Nanobody changes against ribonuclease P protein component

This site on the ribonuclease P protein component mixes oily side chains with lysines and arginines. A binder has to bury nonpolar surface while leaving the nearby charges either paired or in water. The structures and binding effects described here are computed, not measured, and may be mistaken.

Target sequence: MISKNRRIPRELFKPLLESRKYFNSAHFSLRIAKAETPRLTISVSKKVSKKAVVRNKIRRRVYSAVHNLMPELSDNLFLLIAKAGSENIKGQDLKDELVELLKKV

Starting nanobody: QVQLVESGGGLVQAGGSLRLSCAASGIIVSLVDTGWYRQAPGKERELVAGIVSALDEPYYADSVKGRFTISRDNAKNTVYLQMNSLKPEDTAVYYCAAPREGSSTWSYWGQGTQVTVSS

Backbone model:
């Protein structure tokens, strides 16, 4: 398991709490905060699955799907929030959904 | 019918401690961001501490880091701010805030509780 326990820098917590940008797709929500370098983090709560192995699988799929998109991201924190049912999307369908969601920025 | 009710403020000498409480109804505090703001006379309201719900991680302003602790008791649907090593500069009205579910806009505010720190 690759842990994405990257801590969000403290300077991004305040803008994130006061952010007004919130976008949705079928399986994810996206919150944006201004940052000096692009950062992407995925949150998967126990409301999506009580099983840690499932939550970690979702995280790995998301990071894999967006890996090649990272150089194209603007100078923002991109906080993805998994919704119920996100354990069922993978592969190209997942990548296509995330590309469409990120384009709304 | 969302209500946020702050309590626990008062007068305390510098170096003392207070614990603020924010009892919530009409929302579930574990599902939304929560925050404590303060406003000193003649100053703008500022975010002192908050919880980014999606990350379940606290934020603290630099002026209070190491002295203040935000927490939640989900069974009581209550948010706390433990304030230690209080300074006169912490004197303010403290407000609990929360957004509508699914929104980042702080839609709901309590009426505030006064904290006064004497030197």
């Amino acid at each position: 398991m690759i842990s994405k326990n990257r801590r969000i820098p403290r300077e991004l917590f305040k803008p994130l709490l006061e952010s007004r940008k919130y976008f949705n797709s079928a399986h994810f929500s996206l919150r944006i905060a201004k940052a000096e370098t692009p950062r992407l983090t995925i949150s998967v709560s126990k409301k999506v699955s009580k099983k840690a192995v499932v939550r970690n699988k979702i995280r790995r799929r998301v990071y894999s799907a967006v890996h090649n998109l990272m150089p194209e991201l603007s100078d923002n924190l991109f906080l993805l929030i998994a919704k119920a049912g996100s354990e069922n999307i993978k592969g190209q369908d997942l990548k296509d959904e995330l590309v469409e969601l990120l384009k709304k920025v | 019918q969302v209500q946020l009710v702050e309590s626990g403020g008062g007068l305390v000498q510098a170096g003392g401690s207070l614990r603020l409480s924010c009892a919530a109804s009409g929302i579930i505090v574990s599902l939304v961001d929560t925050g404590w703001y303060r406003q000193a006379p003649g100053k703008e309201r500022e975010l002192v501490a908050g919880i980014v719900s999606a990350l379940d991680e606290p934020y603290y302003a630099d002026s209070v880091k190491g002295r203040f602790t935000i927490s939640r008791d989900n069974a009581k649907n209550t948010v706390y701010l433990q304030m230690n090593s209080l300074k006169p500069e912490d004197t303010a009205v403290y407000y609990c805030a929360a957004p509508r579910e699914g929104s980042s806009t702080w839609s709901y505010w309590g009426q505030g509780t006064q904290v006064t720190v004497s030197s």

Numbering runs sequentially along each chain, not by an antibody scheme. At the start, the binder's CDR2 loop covers the target's Ile8, Phe13, Leu16, Leu17, Leu79 and Ile81. CDR1 reaches target Arg31 and Lys47, and CDR3 hydrogen-bonds to the target backbone at Leu17 and Ser19. Each design is made from and compared with the baseline, the best design so far.

Is the D33Y, A54G, Y59H design predicted to bind the target more strongly?

Prediction: No, it appears to bind far more weakly. No reliable pose emerges, so only the old contacts offer clues. Binder Asp33 forms a salt bridge with target Arg31, which tyrosine cannot reproduce, while the replaced alanine and tyrosine cover nonpolar surface. Any of these losses could matter.

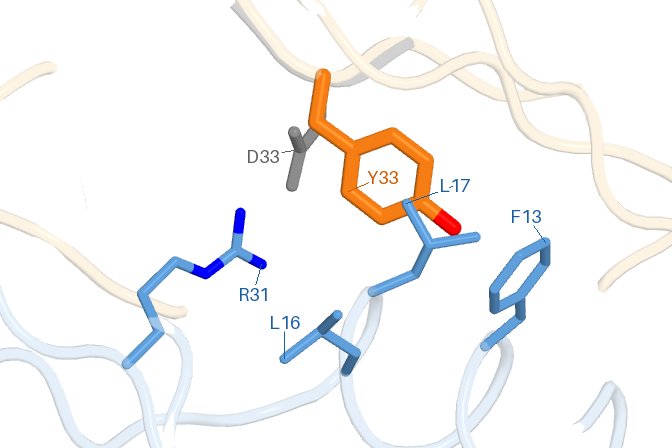
D33Y is laid onto the baseline pose, with the old side chain gray, the new one orange, and target Phe13, Leu16, Leu17 and Arg31 blue. Throughout, dashed lines are the polar contacts of just the one model drawn; some don't hold up in repeat predictions, and the text doesn't count them.

Is predicted binding better after A54S, L55I and Y59M, or not?

Prediction: It is worse. Binder position 54 loses its backbone hydrogen bond to target Ser43, position 55 leaves target Phe13, and position 59 leaves target Lys14. Binder Trp106 also loses its hydrogen bond. New packing of binder Pro99 on target Arg20 apparently cannot compensate.

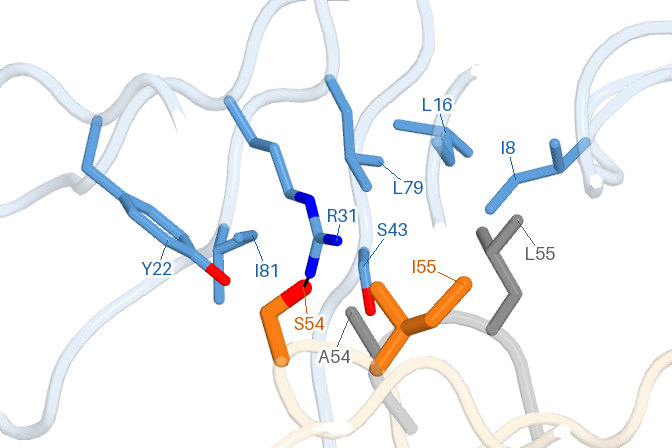
L55I and A54S appear with target Ile8, Ser43, Leu79 and Ile81.

If the P58T design were made, would it be expected to lose grip on the target?

Prediction: No, its grip would tighten, and P58T enters the baseline. Proline at this CDR2 position only grazes target Phe13, and threonine grazes both that residue and target Arg10. Binder Val52 loses contact with target Leu16. These contacts do not explain the gain.

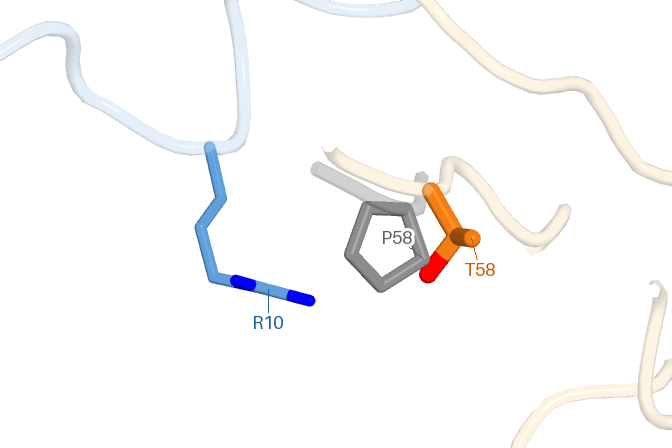
P58T is shown beside target Arg10.

Is the T34I, L55E design predicted to bind more strongly?

Prediction: No, it appears to bind far more weakly, and its placement is uncertain. In the baseline, binder Thr34 only brushes target Leu17, but binder Leu55 nestles against target Ile8, Phe13 and Leu79. Burying a charge there is probably costly, although T34I may contribute.

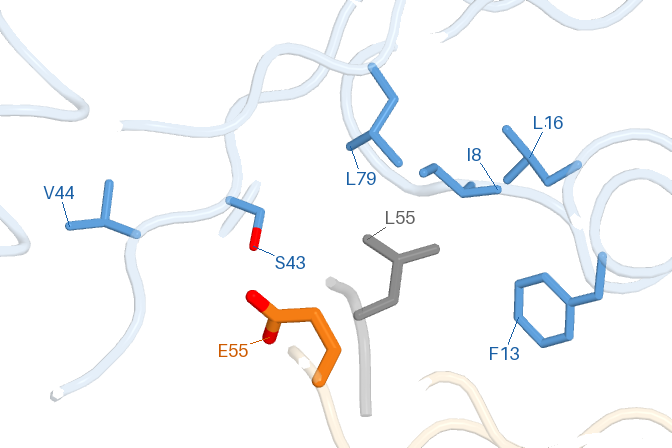
L55E is laid onto the baseline pose near target Ile8, Phe13 and Leu79.

Is modelled binding better after L55G, G102D and S104T, or not?

Prediction: It is far worse, with no dependable pose. Glycine strips away binder Leu55's nonpolar side chain. The CDR3 changes replace Gly102, which skims target Tyr22, and Ser104, which hydrogen-bonds to the backbone of target Ser19. The three effects cannot be separated.

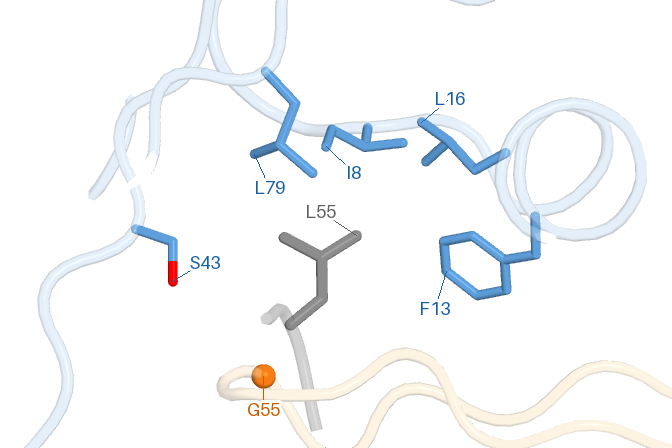
L55G is laid onto the baseline pose near target Ile8, Phe13, Leu16 and Leu79.

Would a design with S104P and T105G be expected to lose grip?

Prediction: No, its grip would tighten greatly, and both changes are kept. Binder position 104 trades its hydrogen bond to target Ser19 for packing against target Arg20 and Tyr22, while position 105 stays in light contact. Proline's ring suits an aromatic neighbour, and glycine may help the loop accommodate it, but neither change can be credited alone.

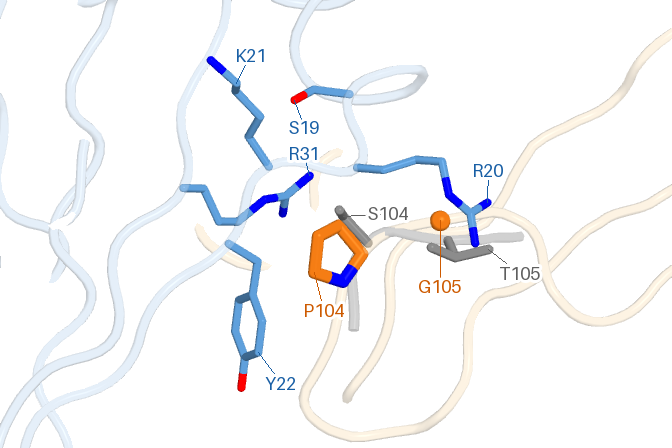
S104P and T105G appear with target Ser19, Arg20, Tyr22 and Arg31.

Is the I51L design predicted to bind more strongly?

Prediction: No, it appears to bind far more weakly. Either side chain at this CDR2 position hardly reaches target Leu17, so the effect is probably indirect. Binder Pro104 loses its packing on target Arg20 and Tyr22, and binder Arg72 approaches the like-charged target Lys47. Target Arg20 instead meets binder Asp33 and Pro99.

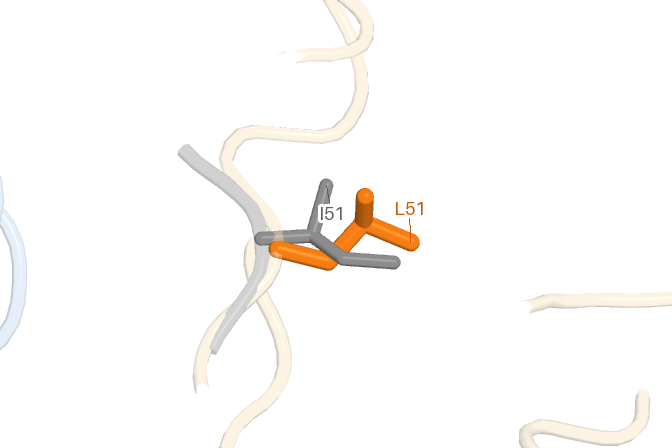
I51L is shown with the old binder laid onto the new pose.

Is computed binding better after S103V, or not?

Prediction: It is worse. Ser103 in CDR3 rests against target Tyr22, whereas valine finds no lasting contact, and binder Pro104 leaves that ring too. The branched side chain may reshape the loop. A new backbone hydrogen bond between binder Gly105 and target Ser19 does not rescue the design.

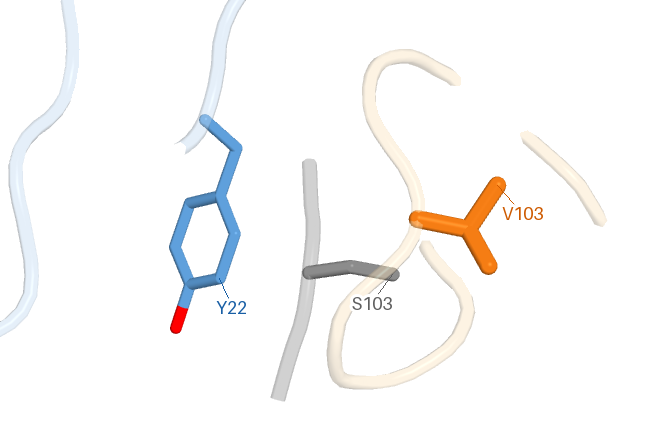
S103V is shown beside target Tyr22.

If V32I and S103R were made together, would the modelled grip loosen?

Prediction: Yes, it would loosen. Binder position 32 has no stable target contact before or after. Arginine at 103, like valine, loses target Tyr22, as does neighbouring binder Pro104. The repeat suggests that this loop fits best with the small serine, though V32I is not ruled out.

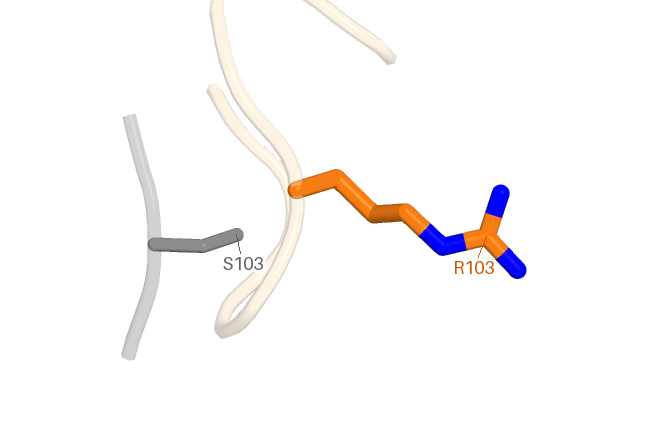
S103R is shown with the old binder laid onto the new pose.

Is the A54I, L55W design predicted to bind more strongly?

Prediction: No, it appears to bind more weakly. Binder Trp55 hydrogen-bonds to target Ser43 but leaves target Phe13, and binder Ile54 lacks alanine's backbone bond to that serine. The pose shifts, perhaps to fit the added bulk. Despite new contacts elsewhere, binder Tyr59 loses target Leu17, and binder Pro104 loses target Arg20 and Tyr22.

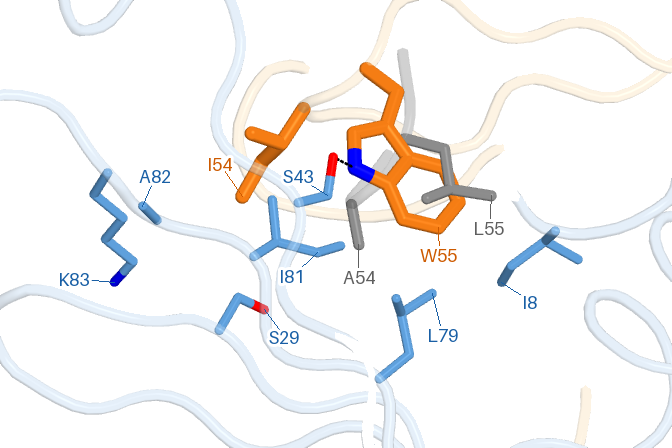
L55W and A54I appear in the new pose with target Ile8, Ser43, Leu79 and Ile81.

Is predicted binding better after E57R, or not?

Prediction: It is about unchanged, so the baseline keeps glutamate. Both side chains at this CDR2 position lie against target Phe13. That contact probably uses their carbon stems, which would explain why reversing the charge matters so little.

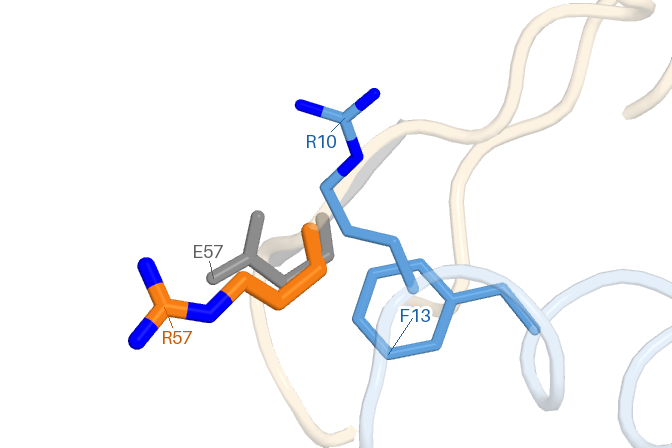
E57R appears with target Arg10 and Phe13.

Would a design with S30D, L55F and P104I be expected to lose grip?

Prediction: Yes, its grip would loosen greatly. Binder Phe55 exchanges target Phe13 for Ser43, and binder Ile104 meets target Ser19 and Lys21 instead of Arg20 and Tyr22. Previously unengaged, binder position 30 gains a salt bridge to target Lys47, and binder Asp33 gains one to target Arg20. The lost packing seems to outweigh these additions.

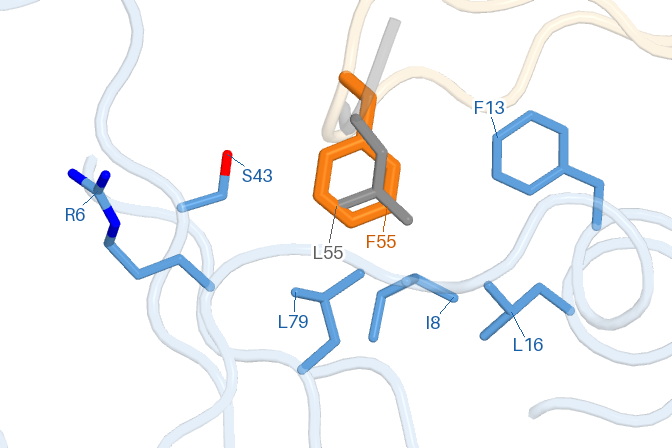
L55F appears with target Ile8, Phe13, Ser43 and Leu79.

Is the D33E, G50Q, G102I design predicted to bind more strongly?

Prediction: No, it appears to bind far more weakly and cannot be placed reliably. Glutamate keeps the charge that pairs with target Arg31 but lengthens its reach. In the baseline, binder Gly50 skims target Leu17, and the backbone of binder Gly102 hydrogen-bonds to target Tyr22. Larger residues may crowd these places.

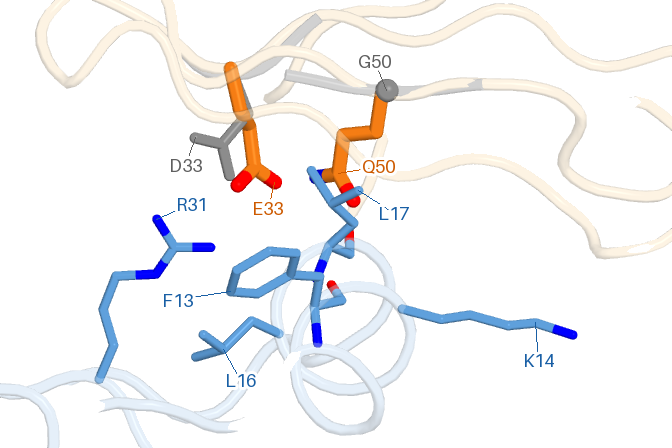
D33E and G50Q are laid onto the baseline pose near target Phe13, Leu17 and Arg31.

Is modelled binding better after A54D, or not?

Prediction: It is worse. Aspartate stays against target Ile81 and adds a hydrogen bond to target Ser29 and a salt bridge to target Arg31. However, the backbone bond to target Ser43 disappears, and binder Pro104 leaves target Arg20 and Tyr22. An attractive local pairing may come at the expense of the wider fit.

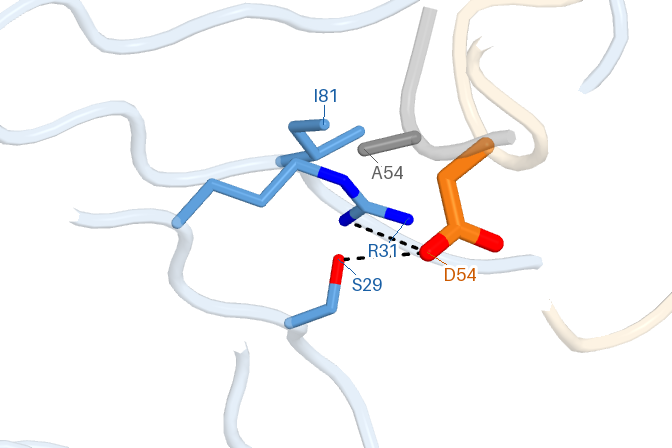
A54D appears in the new pose with target Ser29, Arg31 and Ile81.

If E57V, Y59L and P104Y were made together, would the computed grip loosen?

Prediction: Yes, it would loosen. Both CDR2 replacements keep their partners, but binder Tyr104 meets target Arg20 and Lys21, missing the target Tyr22 that proline covers. Binder Pro99 picks up that ring, while binder Ala54 loses its bond to target Ser43 and binder Asp33 leaves target Leu17. P104Y is a plausible cause, though it is not tested alone.

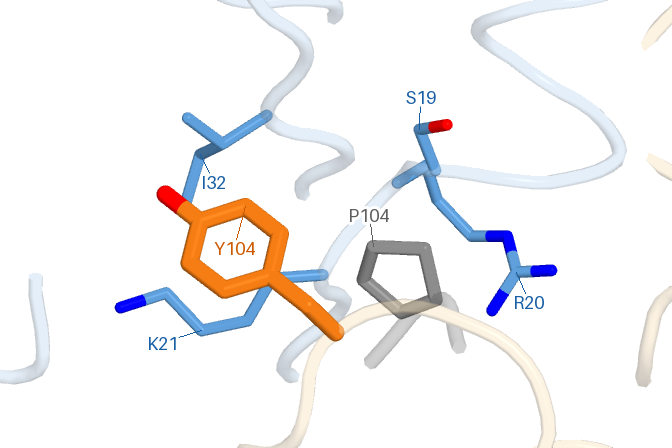
P104Y appears in the new pose with target Ser19, Arg20 and Lys21.

Is the L31V design predicted to bind more strongly?

Prediction: No, it appears comparable, and the baseline keeps leucine. Both side chains at this CDR1 position rest against target Lys47, suggesting that leucine's extra carbon adds little.

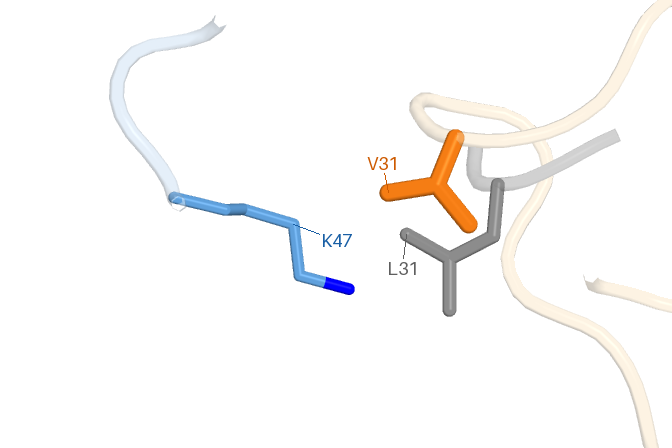
L31V is shown beside target Lys47.

Is predicted binding better after L31N, V52I and E57R, or not?

Prediction: Better, yes, and all three changes are kept. Binder Asn31 replaces packing on target Lys47 with a hydrogen bond, which suits lysine's polar tip. Binder Ile52 retains valine's contacts with target Phe13 and Leu17 and also reaches target Leu16. Binder Arg57 stays on target Phe13. Since E57R alone makes little difference, the gain probably involves one or both of the other changes.

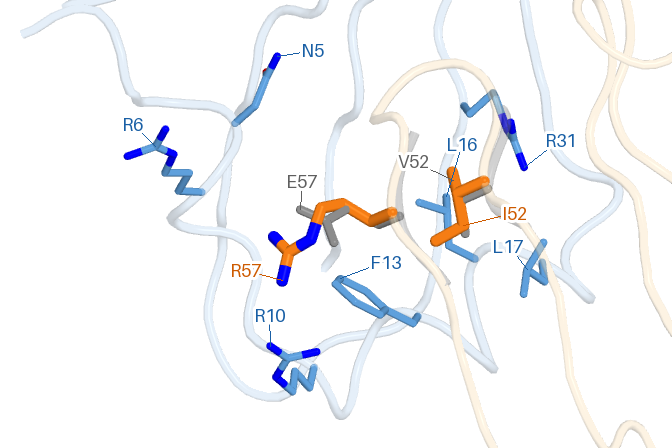
V52I and E57R appear with target Arg10, Phe13, Leu16 and Leu17.

This design is the best overall. It carries L31N, V52I, E57R, P58T, S104P and T105G, has a confidently modelled interface, and is predicted to bind far better than the starting nanobody.

Final sequence: QVQLVESGGGLVQAGGSLRLSCAASGIIVSNVDTGWYRQAPGKERELVAGIISALDRTYYADSVKGRFTISRDNAKNTVYLQMNSLKPEDTAVYYCAAPREGSPGWSYWGQGTQVTVSS

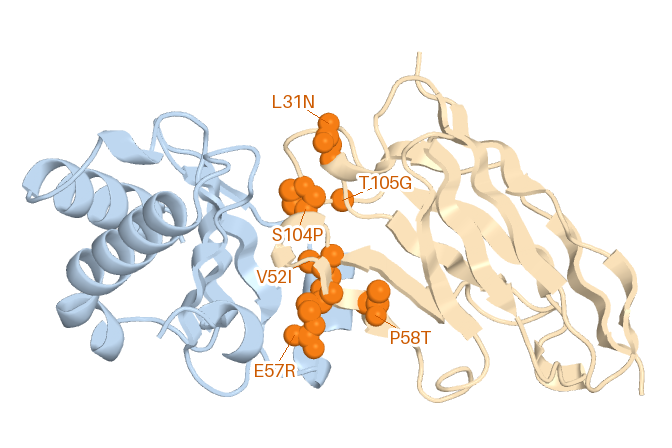
The whole complex shows the target in pale blue and the binder in pale orange, with side chains that differ from the start as orange spheres.

The predictions favor a binder whose CDR2 covers the target's nonpolar surface with closely fitting side chains: Ile52 and Tyr59 on the helix bearing target Phe13 and Leu17, and Leu55 against target Ile8 and Leu79. They favor a small alanine at binder position 54, touching target Ile81 with its backbone bonded to target Ser43. Threonine is preferred to proline at 58 for unclear reasons, and 57 accepts either charge. Around this patch, binder Asp33 pairs with target Arg31, while binder Asn31, Tyr37 and Trp106 hydrogen-bond to target Lys47, Glu18 and the Leu17 backbone, respectively. In CDR3, the favored run is a compact Ser103, Pro104 and Gly105, which sets the proline against target Arg20 and Tyr22.

The predictions argue against larger residues at binder position 103, aspartate at 54, and even the conservative I51L. Every design replacing binder Asp33, Leu55 or Tyr59 also fares worse, although always alongside other changes. Extra salt bridges are a poor trade in these models when they come with the loss of binder Pro104's packing on target Tyr22.